Client: The target is a PadR family transcriptional regulator from the Terrabacteria group.

Target sequence: MTTKILKLTPLTEATYYTLLALNEPLHGYGIIKKVEEMTSGRLILAAGTLYGVLTSLQKYQLIELDHEEEDNKKKKVYRITPLGRDLLDYELRRLEEMVANGKRGVSK

Starting binder: QREESREEIYDGFDEFLGEMMDRRERRRRRRRRGRGPPSASPLDDAADAADDAEFQAAAAVFDALLSA

Predicted structure:
Amino acid sequence: MTTKILKLTPLTEATYYTLLALNEPLHGYGIIKKVEEMTSGRLILAAGTLYGVLTSLQKYQLIELDHEEEDNKKKKVYRITPLGRDLLDYELRRLEEMVANGKRGVSK
Amino acid sequence: QREESREEIYDGFDEFLGEMMDRRERRRRRRRRGRGPPSASPLDDAADAADDAEFQAAAAVFDALLSA
């Protein structure tokens, strides 16, 4: 089922936003730019961090190669898989629970 | 100038990243199919670790150039 990918949770912010960014096909630098944009400049992924995230996501088949850009040799474009979307959905539910509980605890 | 240098840095990053990702994926697929030696996993793990170290060394330089 999905027991193997549950070992990846809870996701780091780097992993979460990288996977989320790949809802559209992106190359490596494009991912860095997209994550920076989504977080309004708060999260700027270092090259080494992105490499570690991408190799792990690929290992678990949460992302896949989408295509290689014809005009930019060896630039590879990646995208999220259906399994990767399932993991995002699971993590989102976990975060929603944390937010809901936090709001109840703070508002007392 | 600086803008041209940054584009070259970005292209180099994407090329290197793609090569390392491709090597790792090809080793993974070969291992799953079992066409190589049945006990090749330790050698593949060492190759993955060497590639990871190579990338991380380059990544430090790459990150410094991009942040300049």

Consultant: Every structure and outcome here is a prediction, with no measured affinity behind it.

Client: The first step makes the binder swaps D14Q and D51H. What happens?

Consultant: The design ranks far worse than the start. Binder D14 originally hydrogen-bonds to target H27 and the backbone of G28 and Y29, while binder D51 only grazes target Y51. The variant cannot be placed reliably. D14 has more to lose, but the swaps aren't separated.

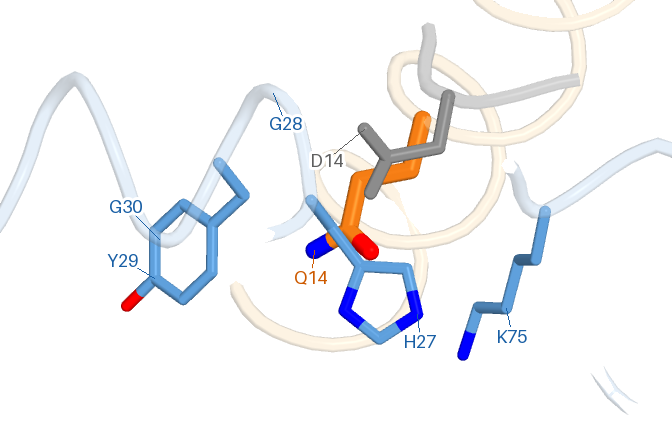
D14Q beside target H27, G28, Y29 and K75, with the old side chain gray, the new one orange and target residues blue. Here and below, any dashes link polar atoms that lie close in one sampled model; the text goes by what most predictions agree on, which may be fewer bonds.

Client: What about E15R, D22K and F62Y?

Consultant: That ranks about level with the start. Binder position 15 trades packing on target K74 for a light touch on K73, position 22 stays against target K76, and position 62 still just brushes target A47. Binder E7 and D11 gain salt bridges to target K73, without net benefit.

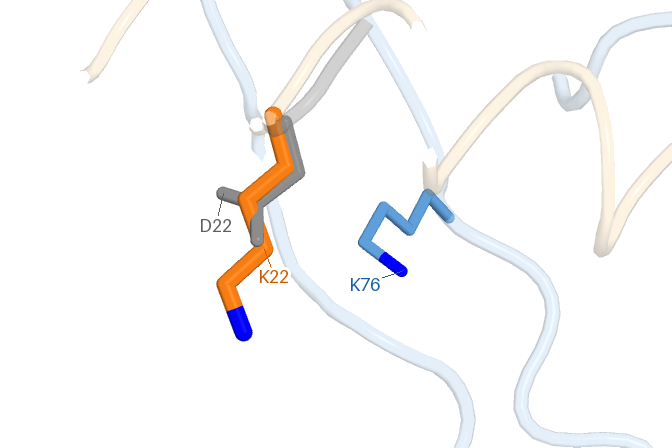
D22K next to target K76.

Client: And D11H, A59M and D63L?

Consultant: Together they rank worse. Binder H11 lacks the salt bridge to target K75, and L63 gives up packing on target A46 and A47 and a hydrogen bond to the latter's backbone. Binder M59 still meets target A47, but binder Q56 loses its bond to the target's G48 backbone. Any of these losses could matter.

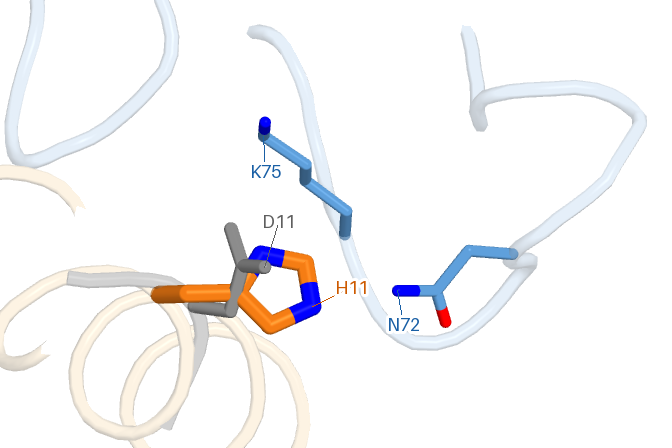
D11H near target N72 and K75.

Client: How does D14G do alone?

Consultant: It ranks worse. Glycine has no side chain to reach the target's G28 and Y29 backbone or lie against its K75, and no dependable bound arrangement emerges. This suggests the aspartate helps seat the binder.

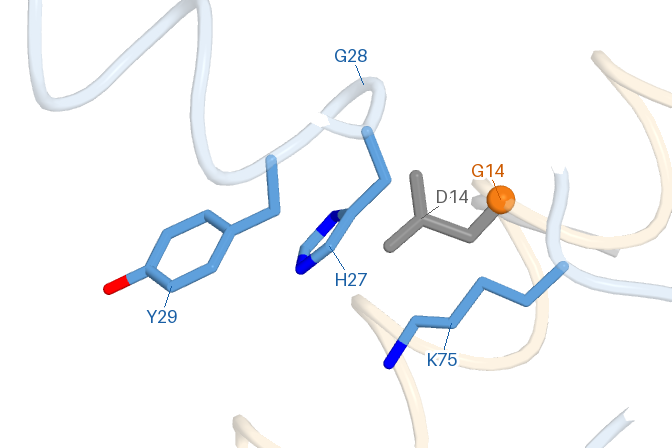
D14G with target H27, G28, Y29 and K75.

Client: Next, G18D with M21N?

Consultant: The pair ranks worse, so the start remains the current lead. Binder M21 lies against target L54, T55, Q58 and Y78. Asparagine instead hydrogen-bonds to that Q58 and Y78, and binder D18 bonds to the target's K76 backbone. The new polar contacts may not repay the lost nonpolar packing.

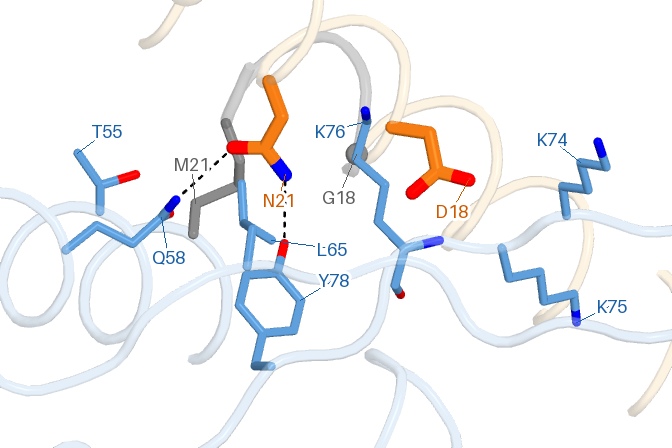
M21N and G18D among target T55, Q58, L65, K76 and Y78.

Client: What comes of Y10I, D14T and E19Y?

Consultant: This step ranks worse. In the current lead, binder Y10 rests on target Y29, D14 holds the neighboring target backbone, and E19 has no lasting contact. The variant's placement is uncertain. Losing D14 is a plausible cause, given the glycine result.

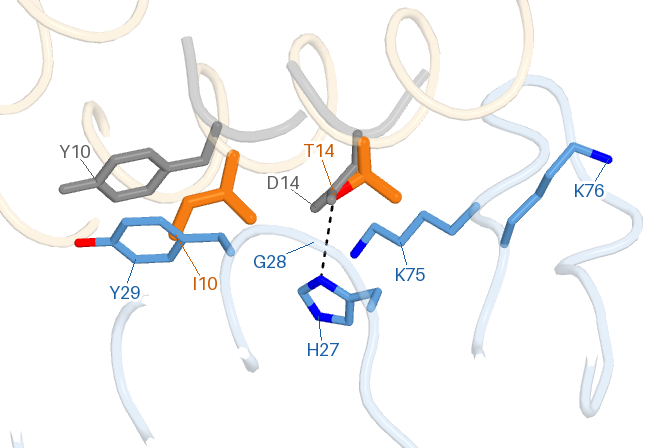
D14T and Y10I near target H27, G28, Y29 and K75.

Client: And M21L by itself?

Consultant: It ranks better and becomes the current lead. Leucine keeps methionine's contacts with target L54, T55, Q58 and Y78, including the hydrogen bond from its backbone to that Q58. Binder D11 also picks up target K73. Perhaps the branched, less flexible leucine fills this partly nonpolar patch at a lower cost in freedom of motion.

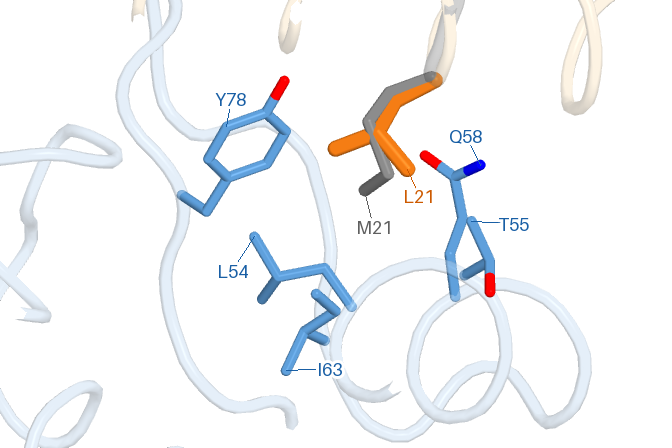
M21L against target L54, T55, Q58 and Y78.

Client: Building on that, E15N and D63Y?

Consultant: They rank worse. Binder N15 gains a hydrogen bond to the target's K75 backbone, but Y63 lets go of target A46 and A47, and binder Q56 leaves target G48. As with D63L, removing the aspartate may loosen the binder's second helix, though neither swap comes alone.

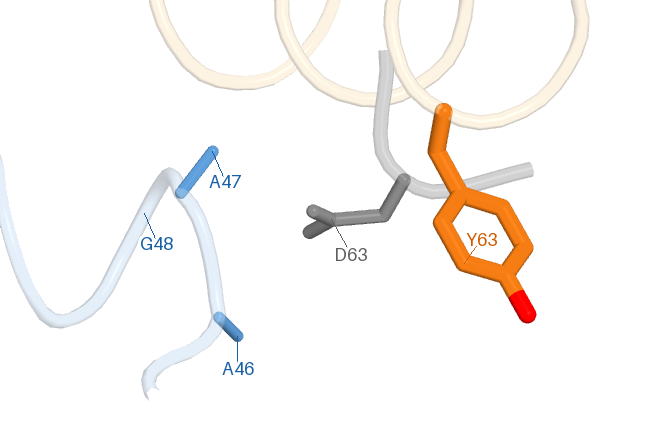
D63Y beside target A46, A47 and G48.

Client: What does Y10I do on its own?

Consultant: The design ranks better, so I10 joins L21 in the current lead. Isoleucine sits against target Y29 as tyrosine did, and that ring now also meets binder F13 and L66 and hydrogen-bonds to binder R6. A smaller side chain may let these neighbors close in. Y10I therefore probably wasn't what hurt the earlier triple swap.

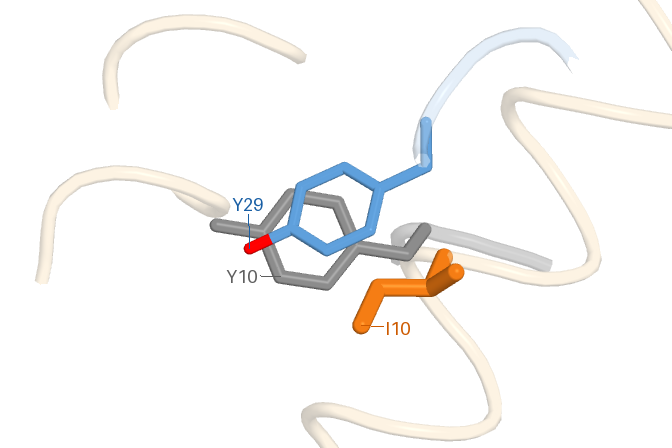
Y10I against target Y29.

Client: How about E19D, M20G and R24F?

Consultant: That combination ranks far worse, with no trustworthy placement. Beforehand, binder M20 contacts target Y51 and binder R24 contacts target T55, while position 19 has no steady partner. Glycine could both remove packing and destabilize the first helix, but its effect isn't isolated.

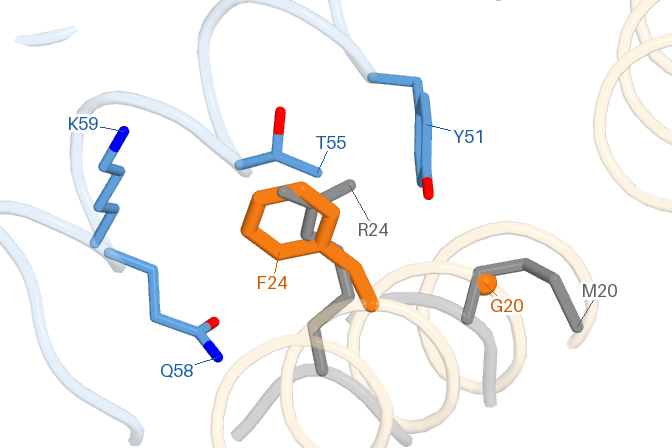
R24F and M20G near target Y51, T55, Q58 and K59.

Client: Then D22Y with R28L?

Consultant: This ranks better, and both swaps carry forward. Binder Y22 keeps the contact with target K76, while position 28 shifts from target Q61 to Q58, which binder E25 stops packing against. Binder L17 gains target Y78, and binder L21 gains target Y51. More nonpolar surface may suit the long stems of lysine and glutamine, though neither swap earns separate credit.

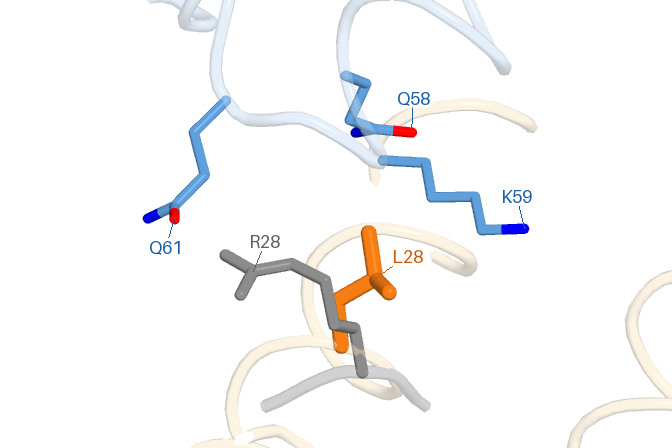
R28L with target Q58, K59 and Q61.

Client: What does Q56F change?

Consultant: The ranking is essentially unchanged, and the current lead stays. Binder Q56 touches target G48 and hydrogen-bonds to its backbone. Phenylalanine loses that bond but lies against both target G48 and Y51, apparently an even trade.

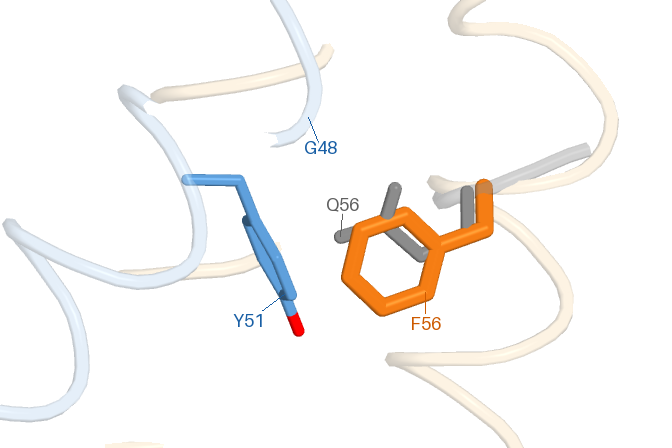
Q56F beside target G48 and Y51.

Client: And D14S?

Consultant: It ranks far worse. The aspartate bonds to the target's G28 and Y29 backbone and leans on its K75, whereas the serine variant finds no reliable position. Serine can hydrogen-bond, but is probably too short, and lacks the charge, to do the same job.

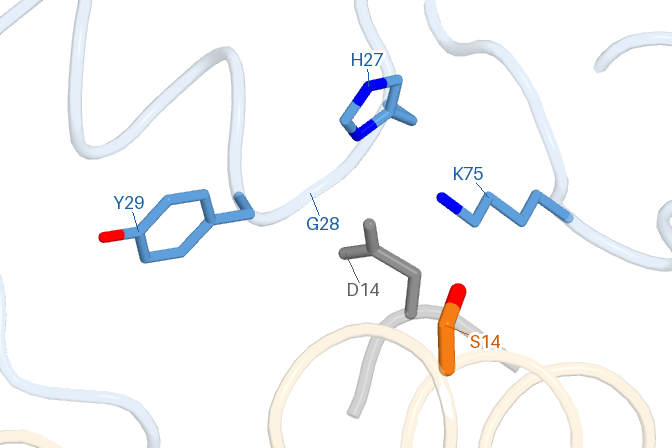
D14S laid onto the earlier design's pose, with target H27, G28, Y29 and K75.

Client: How does Q56Y fare?

Consultant: It ranks about the same and isn't kept. Like phenylalanine, tyrosine exchanges the backbone bond for ring contact with target G48 and Y51. Binder R32 also loses its bond to the target's K59 backbone, and binder A59 loses target A47. Position 56 seems to tolerate aromatics without profiting.

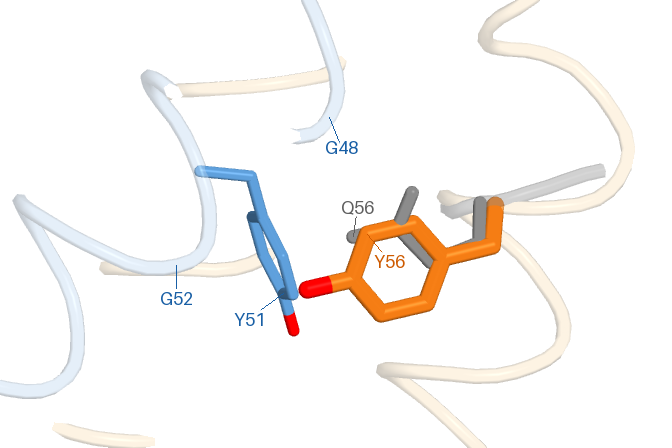
Q56Y near target G48, Y51 and G52.

Client: What of M20T, A57R and L66M?

Consultant: They rank better, and all enter the current lead. Binder T20 still touches target Y51, M66 still touches target Y29, and R57 has no stable target partner. Binder L28 gains target K59 and binder F62 gains target Y29, while binder F13 and L21 lose target I32 and L65, respectively. These mixed shifts don't clearly explain the gain.

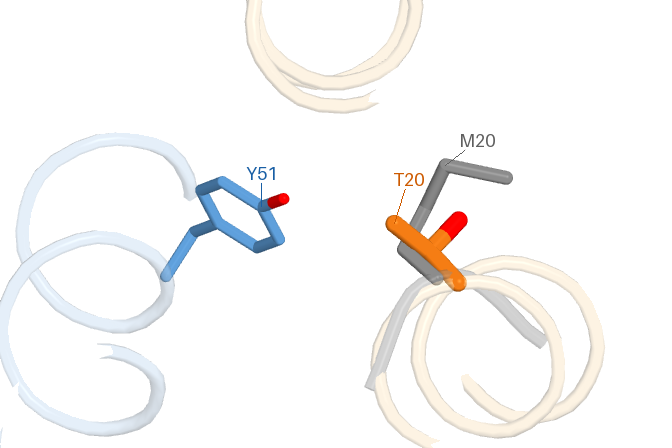
M20T against target Y51.

Client: Next, D14E with Q56F?

Consultant: The result ranks far worse. The bonds from binder D14 and Q56 to the target's backbone give way to an uncertain placement. Since Q56F alone was neutral earlier, suspicion falls on glutamate, which keeps the charge but adds a carbon.

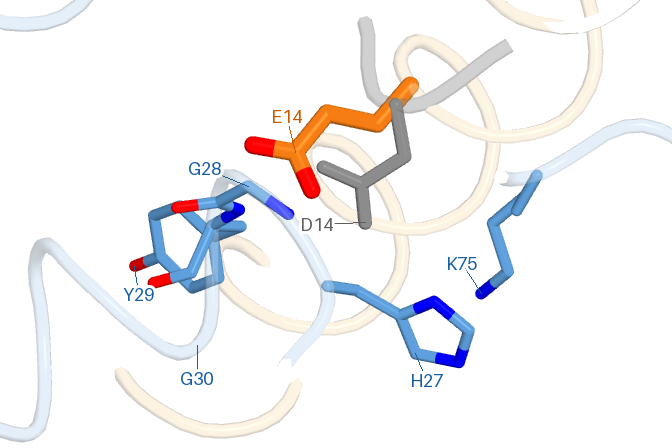
D14E overlaid on the earlier design's pose, near target H27, G28, Y29 and K75.

Client: And D14E with E25L?

Consultant: This also ranks far worse. Leucine cannot make binder E25's hydrogen bond to target Q58, and again no convincing complex forms in the prediction. D14E is common to both steps, suggesting that reach matters at the target's G28 and Y29 backbone, and charge alone is insufficient.

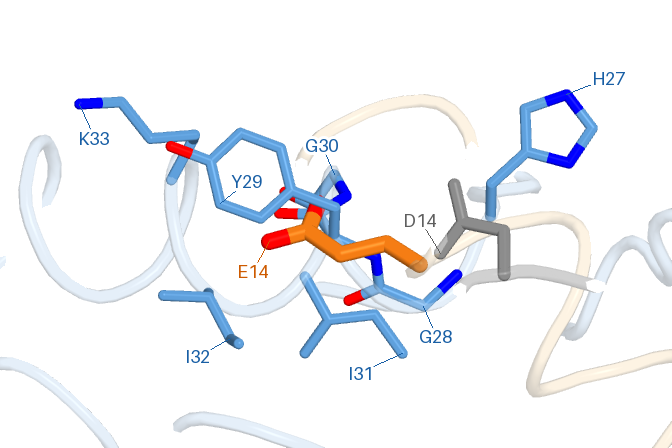
D14E superimposed on the earlier design's pose, beside target H27 through K33.

Client: What happens with R24Y and A59Y?

Consultant: They rank far worse. Binder Y24 keeps target T55 and adds Q58, and binder Y59 keeps target A47 and adds G48. However, binder Q56 loses its hold on that glycine. A bulky ring at 59 may crowd a place where the chains approach closely, although Y24 could contribute too.

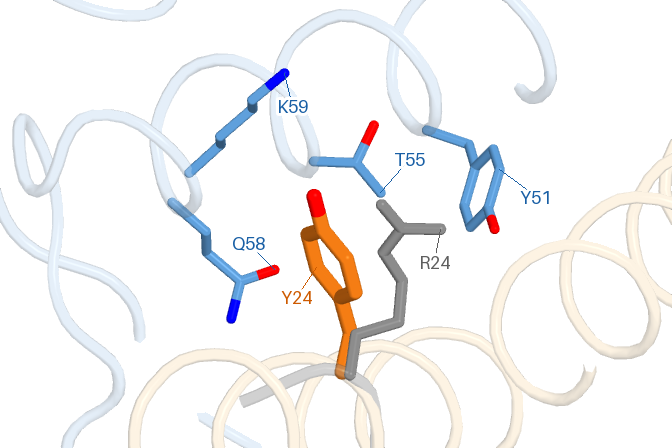
R24Y among target Y51, T55, Q58 and K59.

Client: And D14S on the current lead?

Consultant: It ranks worse. Serine retains the bond to the target's Y29 backbone and the contact with its K75, but misses its G28. Binder L17 and L28 also lose target Y78 and K59, respectively. Serine appears to replace only part of aspartate's grip.

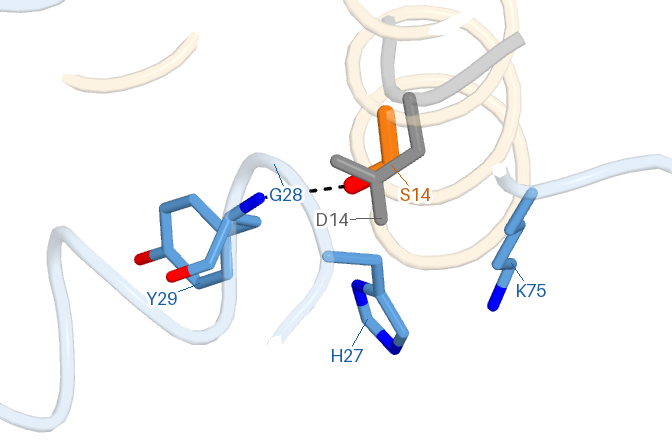
D14S with target H27, G28, Y29 and K75.

Client: Which design comes out best overall?

Consultant: The one carrying Y10I, M20T, M21L, D22Y, R28L, A57R and L66M. It ranks far better than the start, and its interface is predicted with confidence.

Final binder: QREESREEIIDGFDEFLGETLYRRERRLRRRRRGRGPPSASPLDDAADAADDAEFQRAAAVFDALMSA

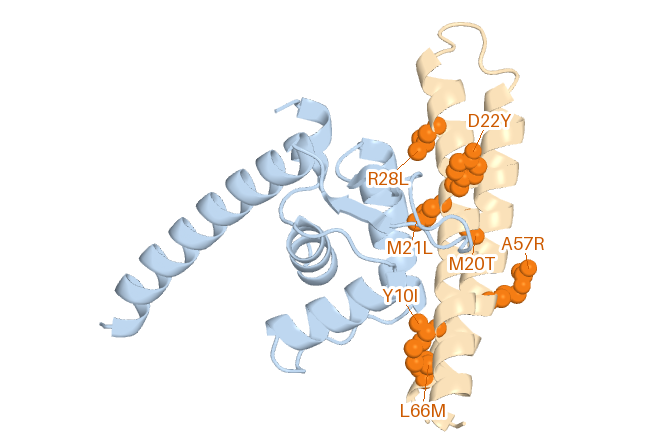
The final complex, with the target pale blue, the binder pale orange and side chains that differ from the start as orange spheres.

Client: So what does this target want from a binder?

Consultant: Above all, the predictions favor aspartate at binder position 14. Its short carboxylate probably caps the backbone amides where a target helix begins at G28 and Y29. Every design replacing it ranks worse or far worse.

They also favor compact nonpolar side chains along the first helix: isoleucine at 10 against target Y29, and leucine at 21 against target L54, T55 and Y78. Binder Y22 and L28 are supported only as a pair, and T20, R57 and M66 only as a group. Binder F13, L17, D52 and F55 cover the target around Y29 and Y51, but are never varied.

On the second helix, the predictions lean toward a small residue at 59 and aspartate at 63, both facing target A47, while 56 accepts glutamine, phenylalanine or tyrosine. Combined swaps argue, less firmly, for avoiding glycine at 20, asparagine at 21 and aromatic rings at 24 or 59.